# Mutating a minibinder against a plasmid maintenance system killer protein

The target is a bacterial plasmid maintenance system killer protein.

Target sequence: MYNFRNKATEDINYGRATKNSLKLLPKTLHQKAQIKLARISAATSLADLRELRGNRLETLRGDREGQYSIRLNDQYRICFQWLEDNAYDVEIIDYHD

Starting minibinder: MKDYRKFSEAELVAEYNRVKRAYKRHLRRKGIDADSPEGIALIQEYGAVLRELMALYDEKKAQ

The two are predicted to dock like this:
Amino acid sequence: MYNFRNKATEDINYGRATKNSLKLLPKTLHQKAQIKLARISAATSLADLRELRGNRLETLRGDREGQYSIRLNDQYRICFQWLEDNAYDVEIIDYHD
Amino acid sequence: MKDYRKFSEAELVAEYNRVKRAYKRHLRRKGIDADSPEGIALIQEYGAVLRELMALYDEKKAQ
Repeated sequence: MYNFRNKATEDINYGRATKNSLKLLPKTLHQKAQIKLARISAATSLADLRELRGNRLETLRGDREGQYSIRLNDQYRICFQWLEDNAYDVEIIDYHD
Repeated sequence: MKDYRKFSEAELVAEYNRVKRAYKRHLRRKGIDADSPEGIALIQEYGAVLRELMALYDEKKAQ
């Protein structure tokens, strides 16, 4: 995993319970997010992520065209760009569907 | 889970590589689910090592 789009996502990934990290994602979801982020970090291809059925790996449209997402729960997703063997601009977003 | 707070930086780097490799081997087995108890334990250990490495680097930046 190369970088994060914002500090709040980075803080969640490294277990830093900062004001912005808690505003971005409820504390009760931080461990689940860390598991999903670690899976992105450990992956060497999108196929590694696609084989994990619970991820619901999707390509995004509109303002996020060219990005991918995996599901955290019904409300939140982790978005990223993918190039070769790495994830870029990793971001947790509030994604009500 | 091991107590990674007791590991040196070199030991943490070695452990990071070991756990990452073990996790990838687990995922390559046919019929194995990443959400199995083994898969979850491996990925949690990988995350714990990374968090401790980052804590060490944050301490170095603060000096």

Nothing here has been measured: every structure and outcome is a computer prediction.

## Leu50→Ile

Leu50, in the binder's second helix, only grazes target Tyr14 and Ser41. What happens when it becomes its isomer, isoleucine?

Prediction: The mutation is neutral. Ile50 rests against target Tyr14, but to no clear benefit. The starting design remains the incumbent, the best so far and the basis for the next mutation.

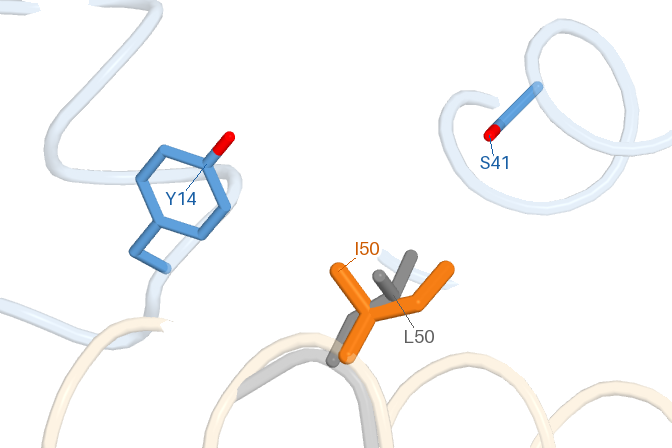
Leu50→Ile near target Tyr14 and Ser41, with the old side chain gray, the new one orange and target residues blue. These views use one predicted model apiece and draw its polar contacts as dashes; only those that persist from model to model count as bonds in the text.

## Asp35→Phe

Asp35, in the binder's loop, forms a salt bridge with target Arg39. How does an aromatic ring fare here?

Prediction: This design is a poorer predicted binder and is dropped. It cannot be placed reliably on the target. Phenylalanine has no charge to pair with the arginine, which probably explains the loss.

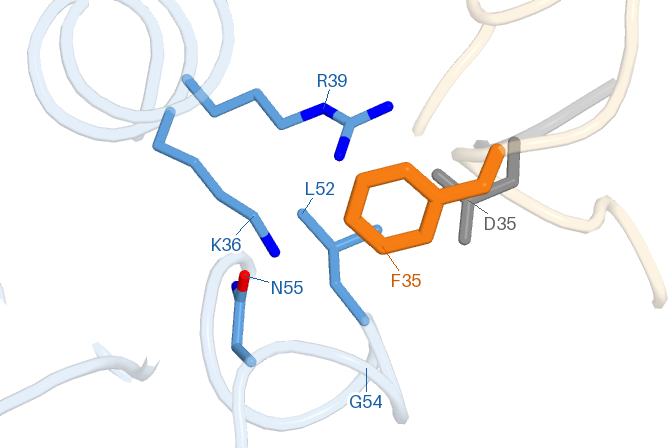
Asp35→Phe laid onto the incumbent's pose, near target Arg39 and Leu52.

## Asp58→Asn

Late in the second helix, binder Asp58 makes a salt bridge with target Arg16. What does removing its charge do?

Prediction: Modelled binding holds level, and Asp58 stays. Asn58 has no lasting partner. Meanwhile, binder Lys24 gains a salt bridge with target Asp48, and binder Tyr46 shifts its hydrogen bond to the backbone of target Ser41. The Arg16 bridge looks dispensable.

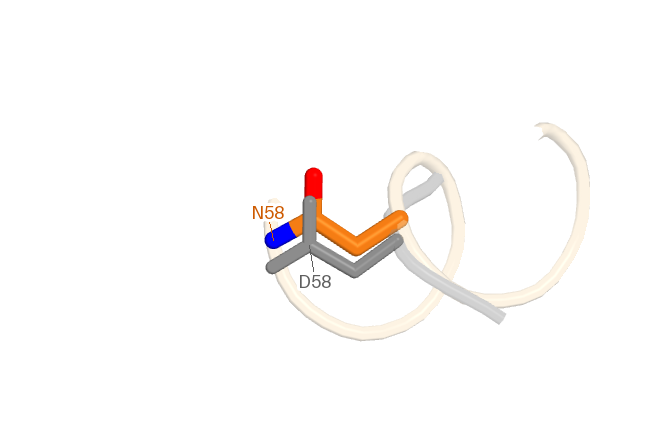
Asp58→Asn, with the old binder laid onto the new pose and no target residue close enough to draw.

## Arg28→His

Arg28, in the binder's first helix, makes no consistent contact with the target. Does a shorter histidine change anything?

Prediction: The effect is neutral, so the incumbent stands. His28 finds no partner either, suggesting that this position contributes little.

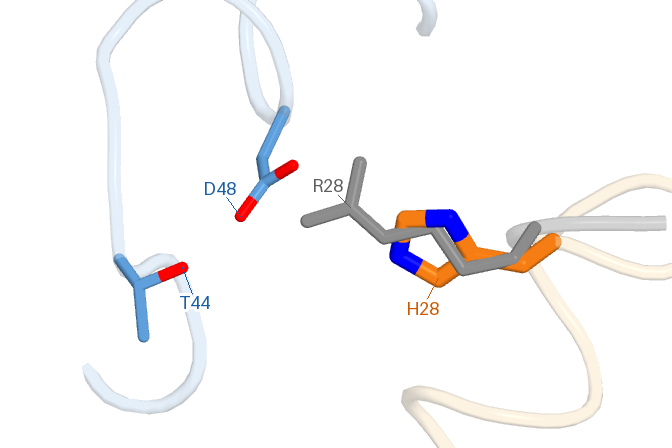
Arg28→His with target Thr44 and Asp48.

## Ala34→Leu

In the binder's loop, Ala34 lies against target Leu52, and its backbone hydrogen-bonds to target Arg39. What about a larger hydrophobic side chain?

Prediction: The modelled interaction gets weaker, and Ala34 is retained. The binding arrangement becomes uncertain. Leucine may be too bulky to let the loop backbone approach the arginine.

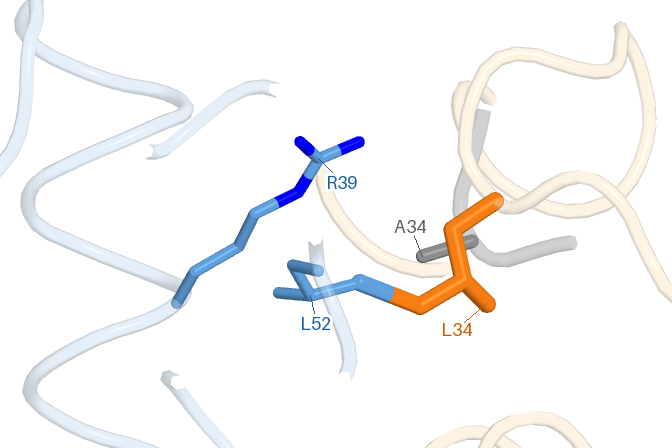
Ala34→Leu beside target Arg39 and Leu52.

## Leu50→Phe

Binder Leu50 still makes only glancing contact with target Tyr14 and Ser41. How does phenylalanine compare?

Prediction: Expected binding is about the same, and leucine stays. Phe50 merely brushes target Met1, Asn13 and Ser41. Binder Lys24 picks up hydrogen bonds to target Thr44 and the Ala42 backbone, plus a salt bridge with Asp48, without a net gain. Position 50 seems tolerant of different hydrophobic shapes.

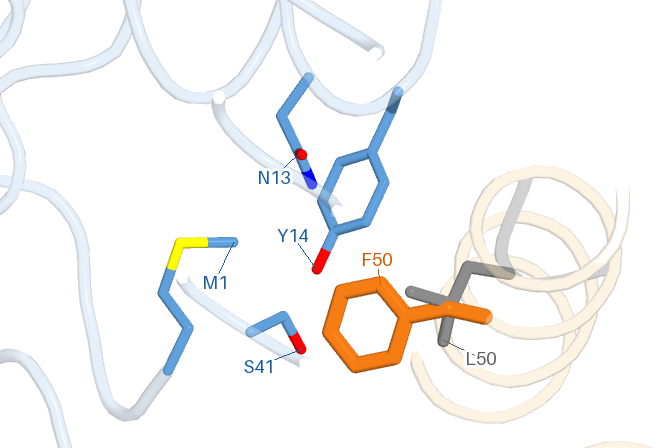
Leu50→Phe among target Met1, Asn13, Tyr14 and Ser41.

## Lys24→His

Lys24, in the binder's first helix, leans on target Thr44. What follows from swapping this flexible chain for a compact ring?

Prediction: The mutation is predicted to boost binding, and this design becomes the incumbent. His24 hydrogen-bonds to the backbone of target Ala42, while binder Tyr46 loses contact with target Ala38. Histidine may suit the site because it presents a hydrogen-bond donor with little flexibility to give up.

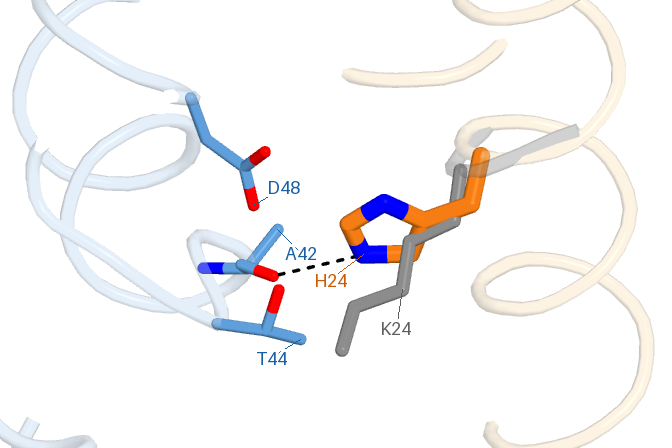
Lys24→His near target Ala42, Thr44 and Asp48.

## Lys20→Arg

One helical turn away, binder Lys20 just reaches target Ala42. What does arginine do with the same positive charge?

Prediction: It is predicted to diminish binding, so Lys20 stays. Arg20 holds no stable contact with the target, though losing so faint a touch hardly explains the result.

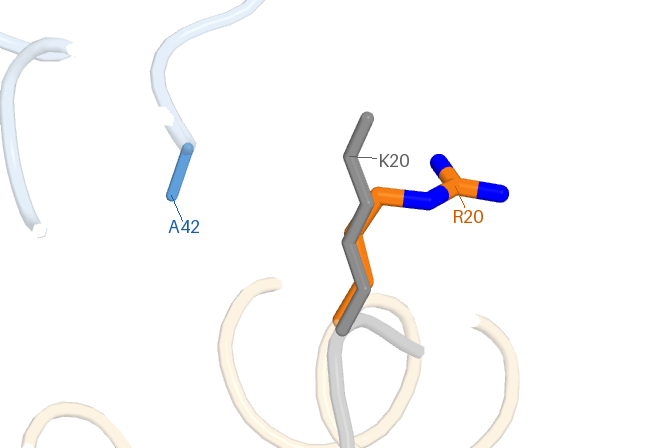
Lys20→Arg beside target Ala42.

## Tyr46→Phe

Tyr46, in the binder's second helix, covers target Ser41 and Ala42 and hydrogen-bonds to Ser41. What happens without its hydroxyl?

Prediction: The modelled interaction gets stronger, and Phe46 is carried forward. The ring keeps both packing contacts without the hydrogen bond. Binder Lys20 settles against target Ala42, and the bridge from binder Asp58 to target Arg16 disappears. Burying a hydroxyl carries a cost in lost water contacts, which the hydrogen bond may not have repaid.

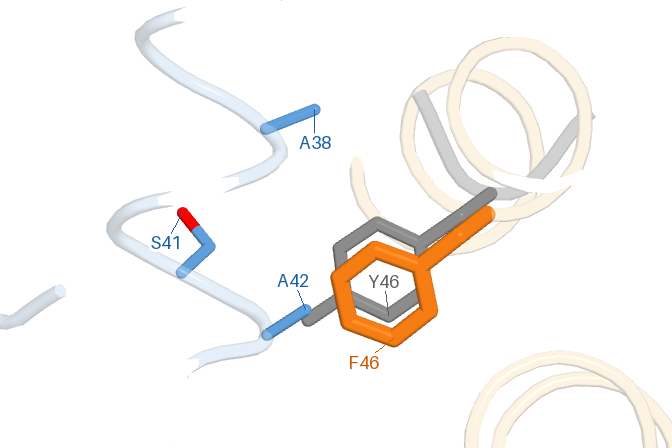
Tyr46→Phe with target Ala38, Ser41 and Ala42.

## Ile32→Asn

Ile32 sits in the binder's loop with no regular target contact. How does a small polar residue fare?

Prediction: This design is a better predicted binder and takes over as incumbent. Asn32 only skims target Glu51 and Leu52, too little to explain the gain. Asparagine may suit the loop's shape or its exposure to water.

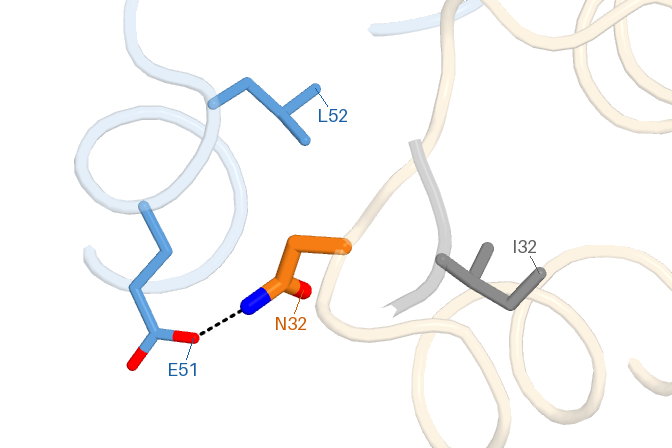
Ile32→Asn near target Glu51 and Leu52, with the old binder laid onto the new pose.

## Ile43→Tyr

From the second helix, binder Ile43 nestles against target Ala38 and Arg39. What does a large aromatic residue do here?

Prediction: The mutation is strongly deleterious and is discarded. No dependable binding arrangement emerges. Isoleucine probably fills a tight space against the target helix, leaving no room for tyrosine.

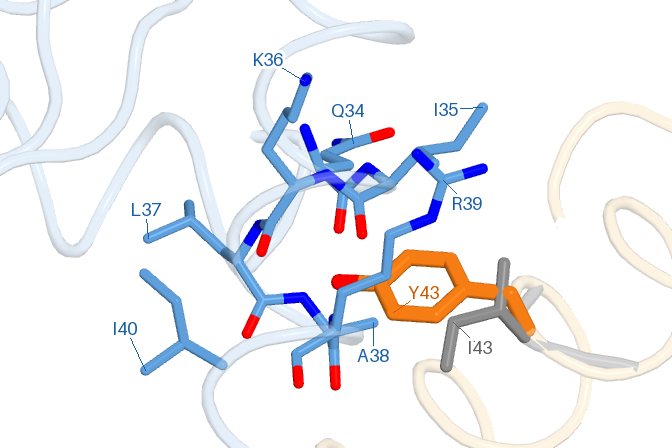
Ile43→Tyr laid onto the incumbent's pose, near target Ile35, Ala38 and Arg39.

## Gln44→Met

Binder Gln44, next along the helix, lightly touches target Gln31 and Ile35. Does a nonpolar chain of similar length make a difference?

Prediction: The modelled interaction is essentially unchanged, and Gln44 remains. Met44 lies against target Ile35, a reasonable hydrophobic match, but perhaps too peripheral to matter.

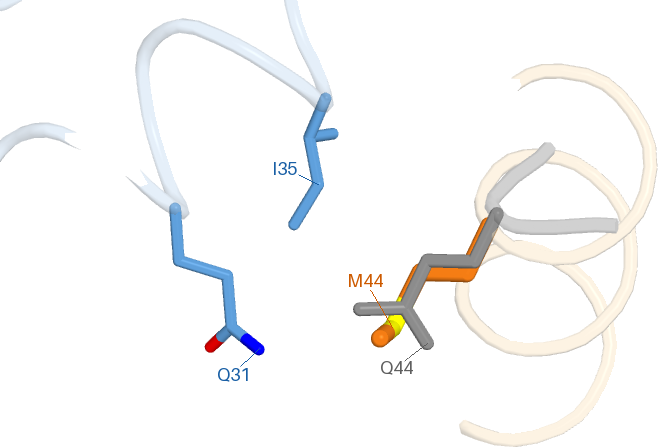
Gln44→Met beside target Gln31 and Ile35.

## His24→Leu

Binder His24 hydrogen-bonds to the backbone of target Ala42. How does leucine do in its place?

Prediction: Modelled binding weakens, so His24 is kept. Leu24 only grazes target Ala42, Thr44 and Asp48, although binder Gln44 moves against target Ile35. Leucine's side chain cannot form the hydrogen bond, a likely source of the loss.

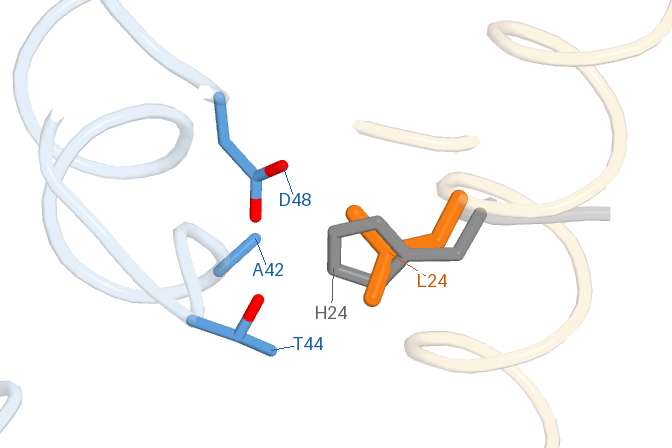
His24→Leu near target Ala42, Thr44 and Asp48.

## His24→Trp

Tryptophan, like histidine, carries a ring NH. What happens when it replaces binder His24, the partner of the target's Ala42 backbone?

Prediction: The design is a poorer predicted binder, and histidine stays. Trp24 keeps the hydrogen bond and presses against target Ala42 and Asp48, while binder Arg51 gains contact with target Asn13. The bond alone is evidently insufficient; a bulky, largely nonpolar ring may be a poor neighbor for the aspartate.

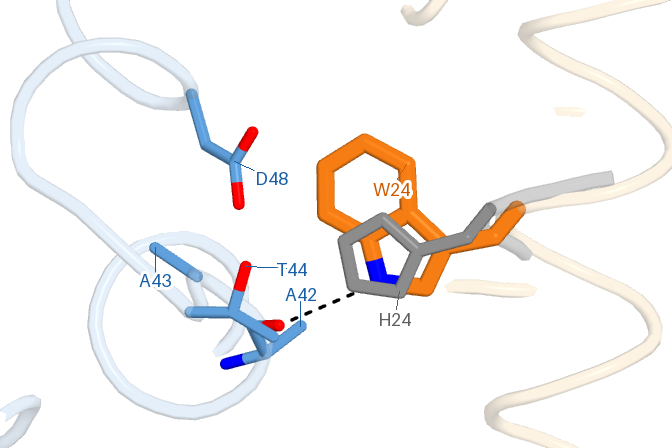
His24→Trp with target Ala42, Ala43, Thr44 and Asp48.

## Ala55→Pro

Ala55, in the binder's second helix, sits at the fringe of target Tyr14. What is the effect of proline?

Prediction: The mutation is predicted to be beneficial and joins the incumbent. Pro55 rests on target Tyr14, binder Met54 leaves that ring, and binder Lys61 meets target Tyr2. Proline usually disrupts helices, but it also pairs well with aromatic rings, and a bend here might bring the helix's end toward the target.

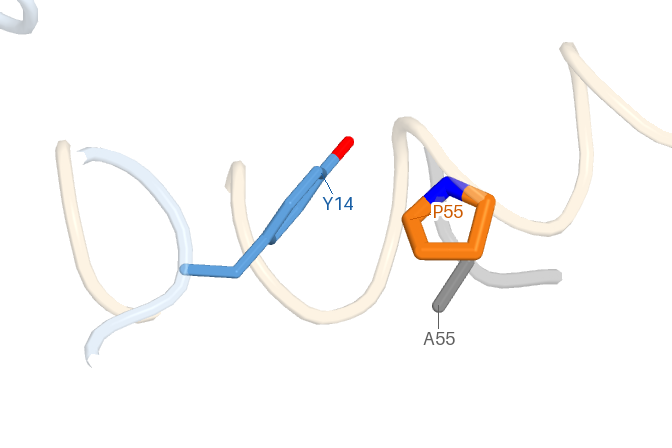
Ala55→Pro beside target Tyr14.

## Phe46→Met

The ring of binder Phe46 lies over target Ser41 and Ala42. How does a flexible hydrophobic chain compare?

Prediction: The modelled interaction gets much weaker, and Phe46 is retained. The binder's placement is no longer reliable. Since tyrosine and phenylalanine both support a defined interface, these small target residues probably need a broad, flat ring over them.

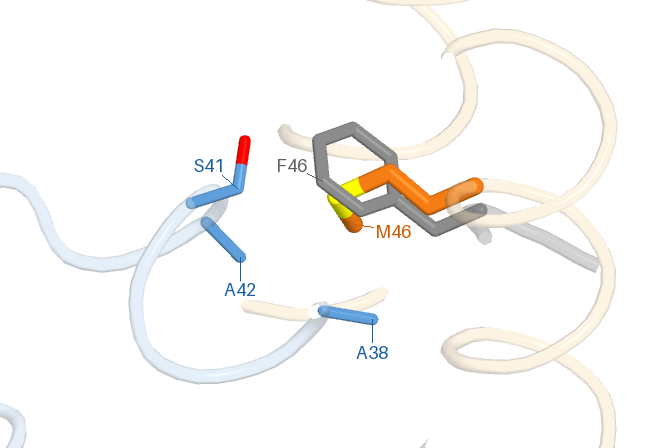
Phe46→Met with target Ala38, Ser41 and Ala42.

## Ala22→Glu

Ala22, in the binder's first helix, has no persistent target contact. Does a negative charge matter here?

Prediction: The mutation is neutral and is not adopted. Glu22 also stays clear of the target, presumably leaving its charge in water.

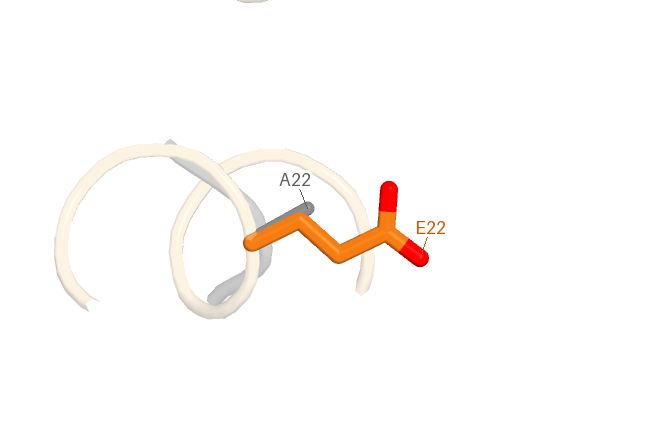
Ala22→Glu, with no target residue close enough to draw.

## Gln44→Met, with Pro55 present

Binder Gln44 still skims target Gln31 and Ile35. What does methionine do now that the incumbent carries Pro55?

Prediction: Expected binding again holds steady, and glutamine stays. This time Met44 only brushes the same two residues, consistent with a position on the interface's rim.

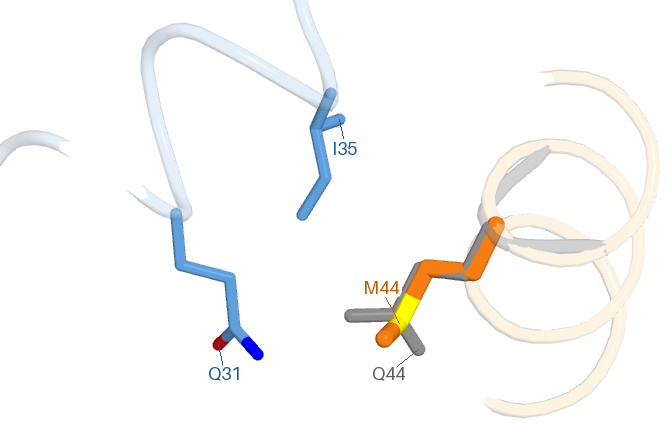
Gln44→Met in the Pro55 design, near target Gln31 and Ile35.

## Lys20→Arg, with Asn32, Phe46 and Pro55 present

Binder Lys20 now rests against target Ala42. How does arginine fare in this setting?

Prediction: It is neutral, leaving the incumbent in place. Arg20 keeps that contact and hydrogen-bonds to the backbones of target Ala42 and Ala43, perhaps just replacing bonds to water. The same mutation was deleterious earlier, so its predicted effect depends on the surrounding design.

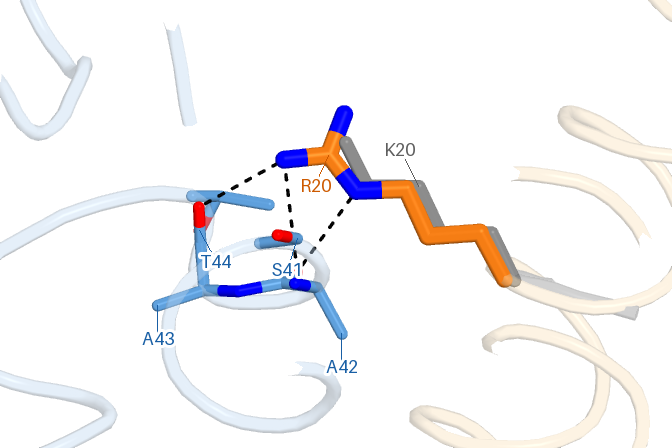
Lys20→Arg with target Ser41, Ala42, Ala43 and Thr44.

## The final design

The best design combines Lys24→His, Ile32→Asn, Tyr46→Phe and Ala55→Pro. It is a far better predicted binder than the start, with a confidently modelled interface.

Final sequence: MKDYRKFSEAELVAEYNRVKRAYHRHLRRKGNDADSPEGIALIQEFGAVLRELMPLYDEKKAQ

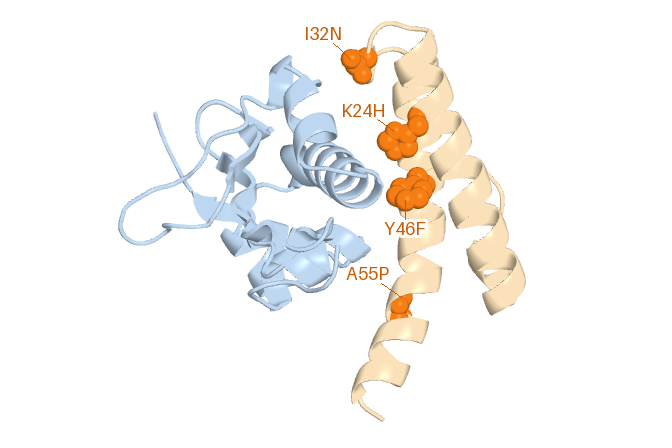
The final complex, with the target pale blue, the binder pale orange and the mutated side chains as orange spheres.

## What this target wants from a binder

The predictions favor close packing along the target helix from Ile35 to Ala42. Binder Ile43 meets target Ile35, Ala38 and Arg39, with binder Ile40 also against Ile35. Binder Phe46 covers target Ser41 and Ala42, and binder Lys20 and Tyr23 flank Ala42. Position 43 appears to need a compact hydrophobic residue and position 46 an aromatic ring, preferably without a hydroxyl. Tyrosine at 43 and methionine at 46 bring the largest predicted losses.

Around this patch, the predictions favor a small Ala34 and an acidic Asp35 in the binder's loop, both engaging target Arg39, and a polar Asn32 nearby. At binder position 24, histidine bonded to the target's Ala42 backbone outperforms lysine, leucine and tryptophan. Bulky hydrophobic replacements at 24, 34 and 35 are best avoided.

Farther along, binder Arg51 and Pro55 meet target Tyr14, binder Met54 meets target Met1 and Phe4, and binder Lys61 meets target Tyr2. Of these binder positions, only 55 was varied, and there the predictions prefer proline to alanine. The mutations tried at binder positions 22, 28, 44, 50 and 58 leave predicted binding about the same, even when they add a contact.